Interviewer: The target is a SnoaL-like domain-containing protein from Actinomycetes.

Target sequence: MSLSIADRSALSGLVHRYAAAVDDQDVGAVIGLFAGDGELVLPEPPDVLTPVRSHSGPAEIRAALAAVTSVGRTHHSIDSEVYTPGSNPDVAHGRIAATAHHWSRRSEGITDLVWYLRYDDEYQRDETGWLVARRALTIDAIETRATRRLR

Starting minibinder: DLSGFTPEEKKLYKRLRPHAKDFLKKQGNTNKKDINRFARLMVKYFRQNKDSGKSYEELKEDAQDVASAPA

Folding the sequences together gives this model.
Amino acid sequence: MSLSIADRSALSGLVHRYAAAVDDQDVGAVIGLFAGDGELVLPEPPDVLTPVRSHSGPAEIRAALAAVTSVGRTHHSIDSEVYTPGSNPDVAHGRIAATAHHWSRRSEGITDLVWYLRYDDEYQRDETGWLVARRALTIDAIETRATRRLR
Amino acid sequence: DLSGFTPEEKKLYKRLRPHAKDFLKKQGNTNKKDINRFARLMVKYFRQNKDSGKSYEELKEDAQDVASAPA
């Protein structure tokens, strides 16, 4: 079974809205992209860079994303998107490559913490449309860079 | 649980833990297990970057950023 053009467009919409919502520091919008029992599985850098900590449902996902509003500023670039059909027409999977920048102002200048990351996603469709059922994040690499200017 | 830390790393943990506590409090998190885990992750960052030439303050800020960066 293949995904329709409309399905691929909707799934891409979820992926890009997640990135935009994080960069807007809008945790409520991020949570709204998940199914009610949806799961976000995060690494624990710098120790473990593969998905190891599960957060299920709105309260746990909100807690996991609390740093979004208290750290500097972020910029997520979606670098590749591959969607595949699931075991039935209401399930799909995504393999998403992204680059996340985390900017911090410090006394000596602006630091850019860069994650080269992968989302392994499962999506689920209900009568309201497609939602994220599970997102598991792997960090492939971490870099720290200097940033010359940050608006 | 500090098993696997050297005596120097245990001292570092004690020095870093108040910073981990303050950082998580700004996010509304006062859970002791989370604070301890965050402090241990910061120590592991110092371990991985001990030859960086960075100061304690630079490493502390880097460690906080790395351990807390949003997904």

Designer: All structures and binding effects here are computed predictions, with no experimental measurement behind them.

Interviewer: The first variant of the binder is L41E+A71F. L41, in helix 2, packs on target E44 and D47, while the backbone of terminal A71 hydrogen-bonds to target Y119. Tell me whether predicted binding gets better or worse.

Designer: Far worse, with no reliable placement on the target. Glutamate may be repelled by those acids, or phenylalanine may crowd the tail, but the effects can't be separated. The starting design remains the template, meaning the best so far.

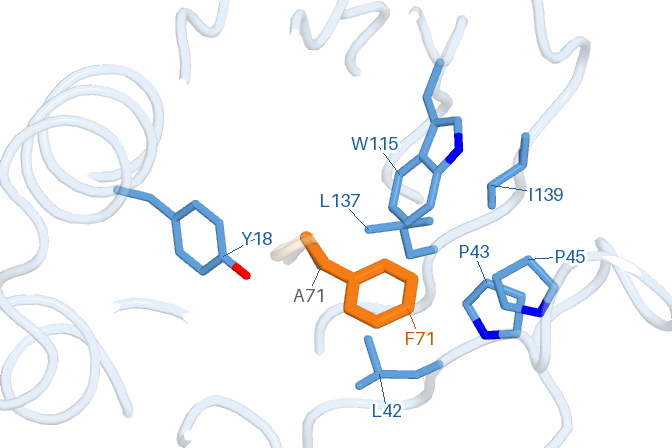
A71F near target Y18, L42 and W115, with the old side chain gray, the new one orange and target residues blue. Only one of the repeated predictions is pictured each time, with dashes for its possible hydrogen bonds; the text counts only contacts that most of the models share.

Interviewer: Binder R37, also in helix 2, forms a salt bridge with target E44 but lies near the positive target R53. Would R37S be a predicted gain or loss?

Designer: A large loss, leaving the binding mode uncertain. Serine is too short to replace the bridge and has no charge. The attraction to E44 apparently matters more than any repulsion from R53.

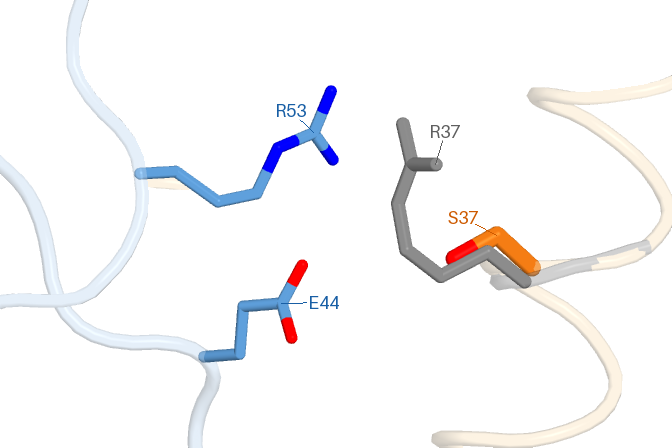
R37S with target E44 and R53.

Interviewer: R37E+K44Y changes that arginine along with binder K44, which packs against target D47 and forms a salt bridge with it. Is predicted binding impaired?

Designer: Yes, severely, and no convincing complex emerges. Both substitutions remove positive charge facing an acidic target loop, and one adds a negative charge. Losing R37 could be enough, so we learn little about the tyrosine.

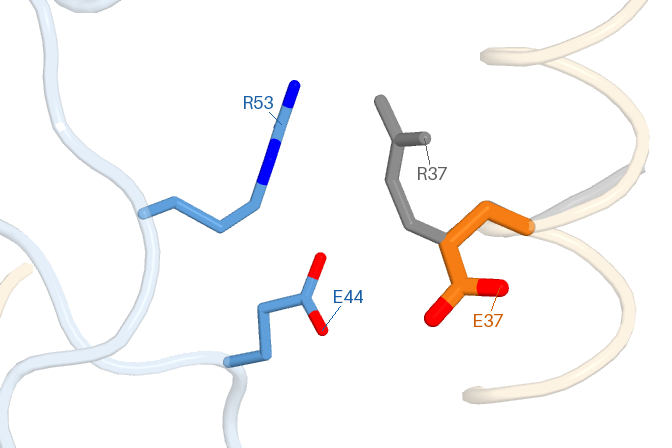
R37E laid onto the template's pose, with target E44 and R53.

Interviewer: In helix 3, binder D62 pairs with target R106. At the tail, A71 bonds to target Y119 through its backbone. Does D62Y+A71G leave predicted binding better or worse?

Designer: Worse. The tyrosine packs on target T111 and T144 in place of the salt bridge, and glycine keeps the backbone bond. Binder Q48 also loses its hydrogen bond to target P46. The missing charge pair or a looser tail could be responsible.

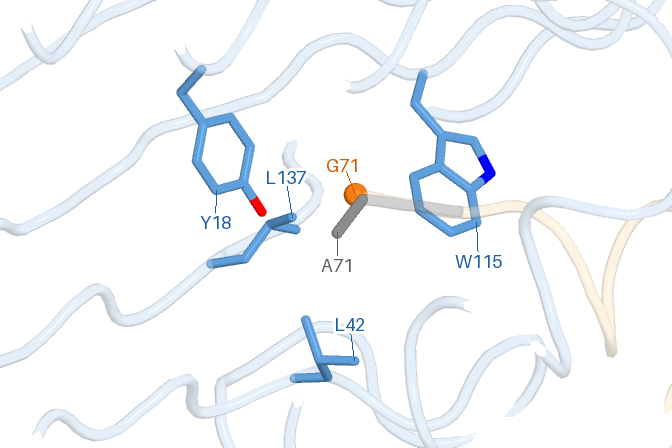
A71G with target Y18, L42, W115 and L137.

Interviewer: Binder Q48, in helix 2, packs on target P46 and hydrogen-bonds to its backbone, while binder A67, in helix 3, only grazes target P45. Would Q48L+A67N be a gain or a loss in the predictions?

Designer: A loss. Leucine still packs on P46, but its side chain cannot hydrogen-bond, and asparagine merely brushes both prolines. Binder P70 also loses its backbone bond to target H102. The glutamine's amide may matter, though this pair doesn't prove it.

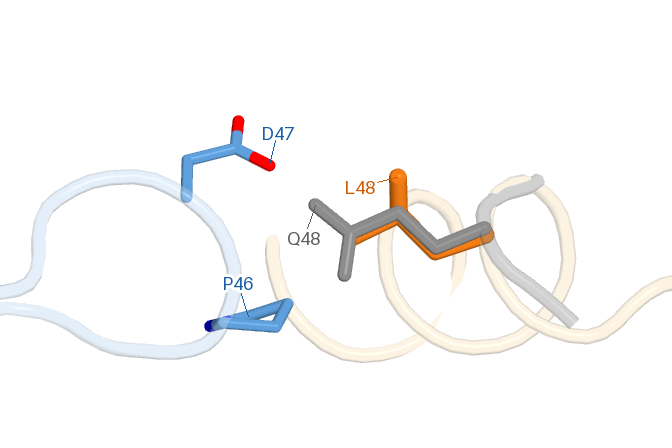
Q48L with target P46 and D47.

Interviewer: R37F+E61I replaces the arginine that pairs with target E44 and a helix 3 glutamate that packs on and pairs with target R106. Does it impair modelled binding?

Designer: Yes, badly, and the binder has no dependable position. Hydrophobic side chains cannot supply the charge pairing at either site. Since changing R37 alone is already so costly, the share due to E61I is unknown.

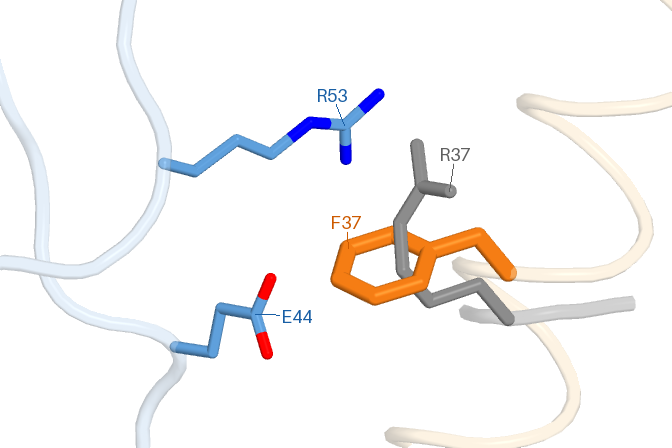
R37F with target E44 and R53.

Interviewer: Binder Q27, in helix 1, packs on target A66 and A67 and hydrogen-bonds to target S70. Tell me whether Q27E is predicted to bind better or worse.

Designer: Better, and it becomes the template. Glutamate keeps the A67 contact and the S70 bond, and its carboxylate may be a better acceptor for the serine hydroxyl. The far end also resettles: binder V66 and P70 gain target W115, while binder A69 leaves target H102 and W115 for P45.

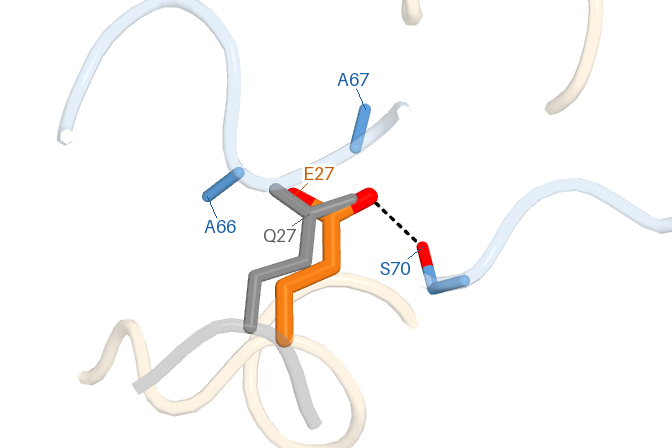
Q27E with target A66, A67 and S70.

Interviewer: In this template, binder A71 packs on target V22 and its backbone bonds to target Y18. Would A71G alone be a computed gain or loss?

Designer: A loss. Glycine's backbone bonds to target H76 and Y119 instead, the V22 contact goes, and binder V66 and P70 come away from target W115. Alanine's methyl probably helps seat the tail, both by packing and by limiting flexibility.

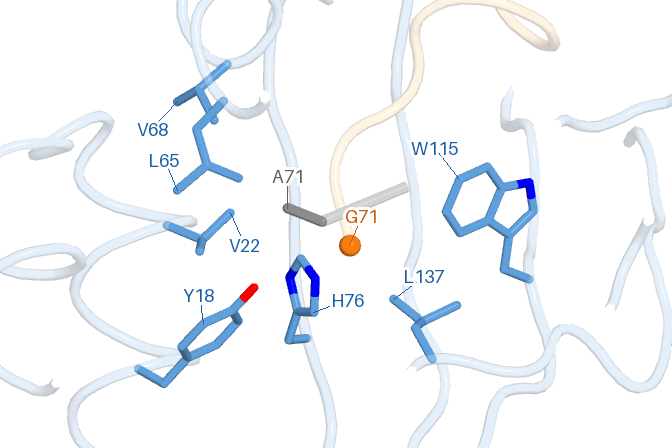
A71G with target Y18, V22, H76 and W115.

Interviewer: D34E+K44I lies in helix 2. Binder D34 hardly reaches target R53, and binder K44 packs on and pairs with target D47. Is predicted binding impaired?

Designer: No, it's about preserved, and the template stays. The longer glutamate forms a salt bridge with R53. Isoleucine keeps the packing on D47, while binder R40 picks up bridges to target E44 and D47. Binder L41, Q48 and V66 lose some packing, so gains and losses may cancel.

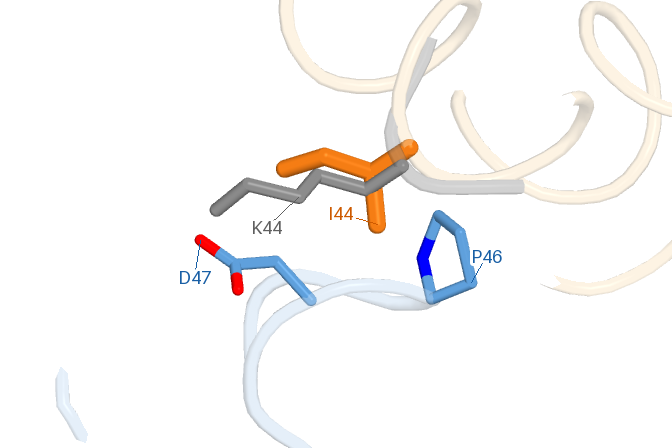
K44I with target P46 and D47.

Interviewer: Binder E27 rests on target A67 and hydrogen-bonds to target S70. Does E27S make expected binding better or worse?

Designer: Far worse. Serine only skims target A66, A67 and S70, and the hydrogen bond disappears. Both glutamine and glutamate make that bond, which suggests the position needs length as well as polarity.

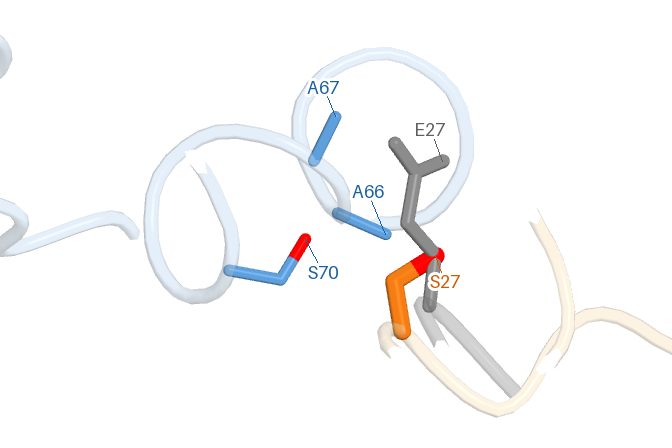
E27S with target A66, A67 and S70.

Interviewer: Binder V66, in helix 3, sits against target P45, P46, L113 and W115. Would V66W be a predicted gain or loss?

Designer: A large loss. Tryptophan keeps P46 and L113 and reaches target I142, but gives up P45 and W115. The whole binder shifts, and its E27 loses target A67. The ring seems too large for the space valine fills.

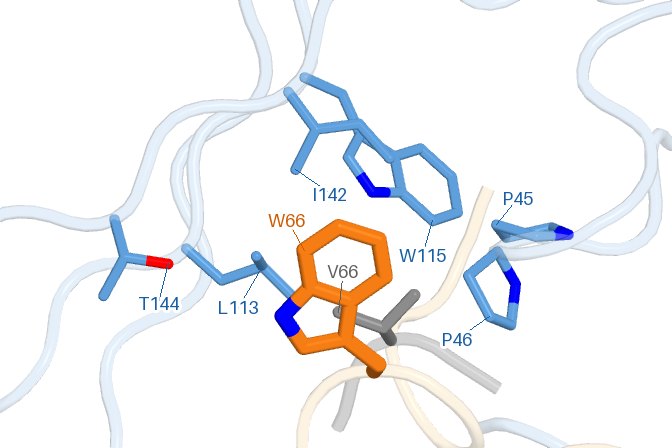
V66W with target P45, P46, L113, W115 and I142.

Interviewer: V66I puts a different hydrophobic side chain into that same cluster. Is modelled binding impaired?

Designer: Yes, greatly, with no trustworthy pose to inspect. Isoleucine is just one carbon larger than valine. Together with the tryptophan result, that suggests a snug site with little tolerance for added bulk.

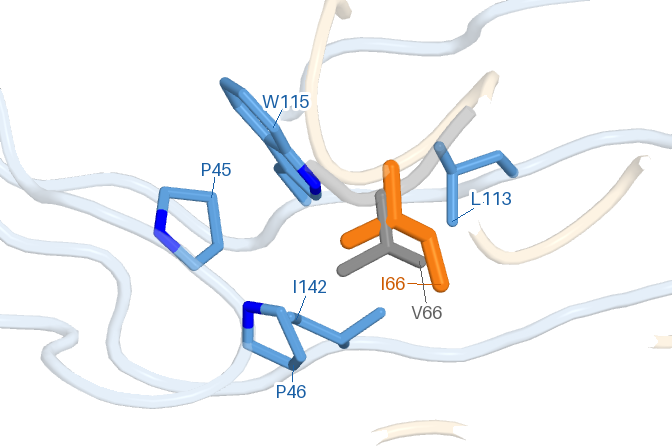
V66I with target P45, P46, L113 and W115.

Interviewer: Binder P18, in helix 1, has no lasting contact with the target. Tell me whether P18K leaves predicted binding better or worse.

Designer: Far worse. Lysine makes no lasting contact either, though binder V66 and P70 lose target W115. The contacts don't explain so large a drop. Perhaps proline shapes helix 1 in a way that positions the rest of the binder.

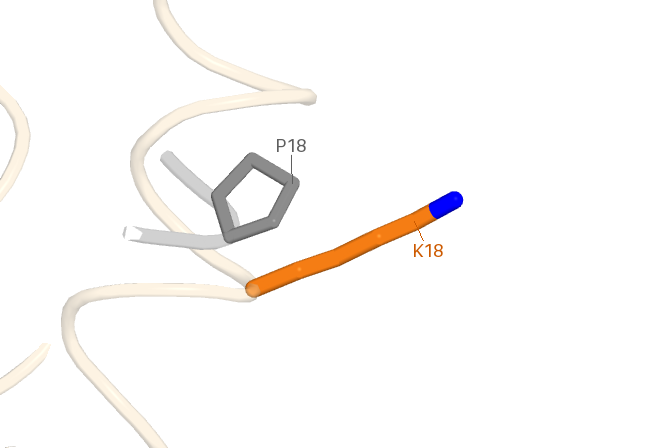
P18K, with no target residue close enough to be drawn.

Interviewer: Binder Q48 bonds to the backbone of target P46, and binder D65, in helix 3, hydrogen-bonds to target S104 and pairs with target R106. Would Q48N+D65E be a gain or a loss in the predictions?

Designer: A large loss, and the docking becomes uncertain. Each substitution keeps its functional group, but one shortens the side chain and the other lengthens it. These polar contacts may need exact reach, though either change could be responsible.

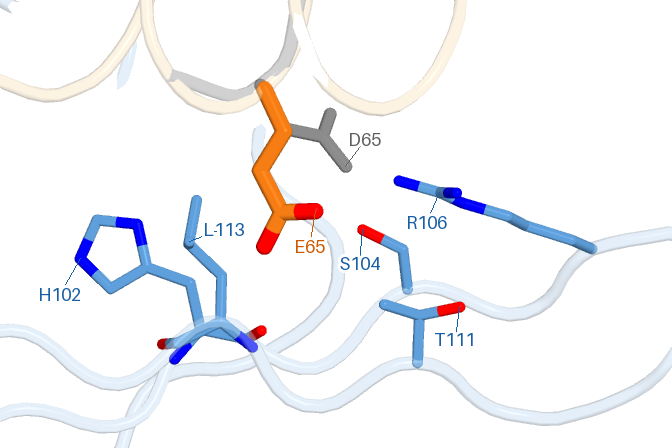
D65E laid onto the template's pose, with target H102, S104 and R106.

Interviewer: Binder A69, in the tail, packs on target P45. Does A69I impair computed binding?

Designer: Yes, heavily. Isoleucine packs on target L42 instead, and the neighboring binder P70 loses target L117 and L137. The branched side chain probably pushes the tail out of its hydrophobic seat.

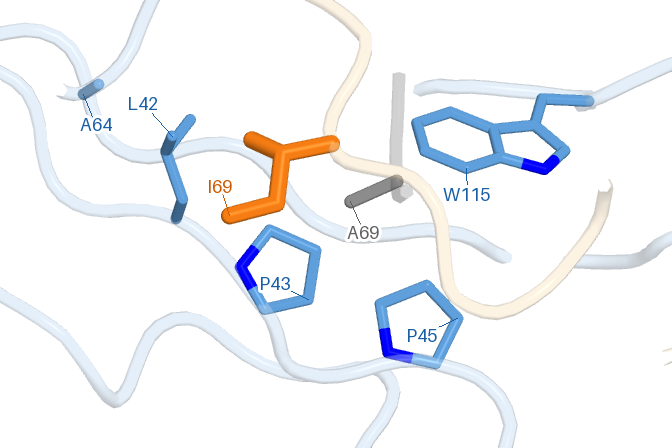
A69I with target L42, P45 and W115.

Interviewer: Now K10L+K44I. Binder K10, in helix 1, makes no regular target contact, while binder K44 packs on and pairs with target D47. Is predicted binding better or worse?

Designer: Better, so both substitutions enter the template. Isoleucine packs on target P46 as well as D47, and binder R40 gains a bridge to D47, plausibly taking over the lysine's role. L10 stays off the interface. K44I with D34E is about neutral, and neither substitution here appears alone, so the credit belongs to the pair.

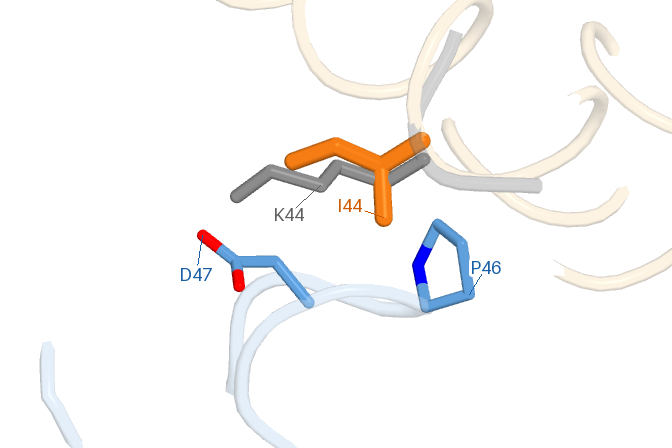
K44I with target P46 and D47.

Interviewer: Binder E58, in helix 3, lies near another acid, target E108. Would E58R be a predicted gain or loss?

Designer: A loss. Arginine does form a salt bridge with E108, but it also sits near the positive target R106, and binder V66 and P70 lose target W115. Trading one repulsion for another may offset the new bridge.

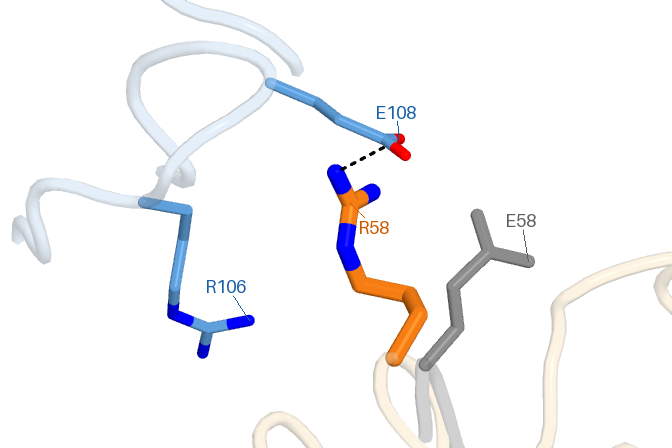
E58R with target R106 and E108.

Interviewer: Binder R40, in helix 2, bridges to target E44 and D47, while binder A67 lightly touches target P45. Is expected binding impaired by R40D+A67M?

Designer: Yes, sharply. Aspartate holds no stable contact, while methionine packs on target P46. Binder R37 picks up target D47, but binder E27 and V66 lose some packing. Reversing a charge beside the acidic loop is a plausible cause, although methionine's bulk may contribute.

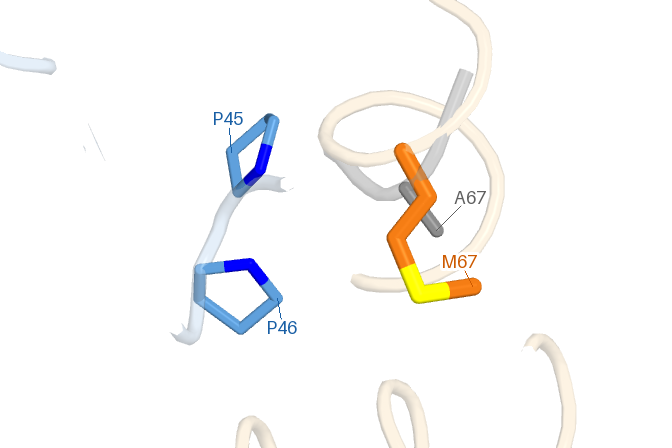
A67M with target P45 and P46.

Interviewer: Which design is best overall?

Designer: The one carrying K10L+Q27E+K44I. It is predicted to bind far better than the starting design, and its interface is modelled with confidence.

Final sequence: DLSGFTPEELKLYKRLRPHAKDFLKKEGNTNKKDINRFARLMVIYFRQNKDSGKSYEELKEDAQDVASAPA

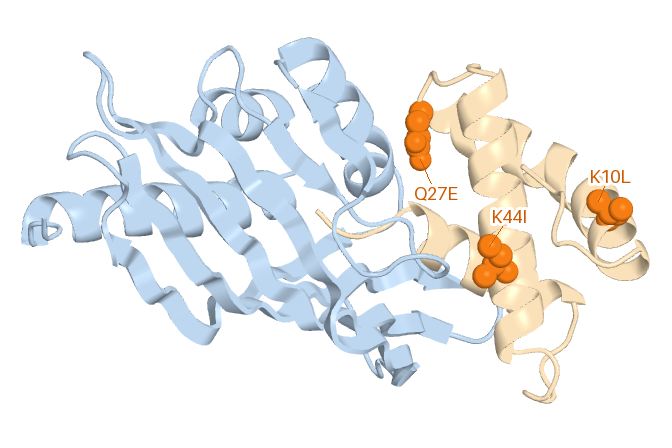
The final complex, with the target pale blue, the binder pale orange and the side chains that differ from the start as orange spheres.

Interviewer: What does this target want from a binder?

Designer: The predictions favor complementary charges around a closely fitted hydrophobic patch. Facing target E44 and D47, they favor arginine at binder position 37 and probably at 40. Alongside, binder L41 packs on target E44, and binder I44, Y45 and Q48 cover target P46, with the glutamine bonding to its backbone. Facing target R106, the best design keeps acids at 61, 62 and 65, though none is tested alone. Position 27 does best with glutamate, long enough to hydrogen-bond to target S70.

The hydrophobic patch favors modest side chains: valine at binder position 66 against target P45, P46, L113 and W115, and alanines at 69 and 71. Between those alanines, binder P70 packs on target W115, L117, L137 and I139. The predictions argue against extra bulk at 66 or 69, glycine at 71, serine at 27 and removing positive charge at 37. They also favor keeping binder P18 despite its distance from the target, and they show that a new salt bridge, as at 58, need not improve a design.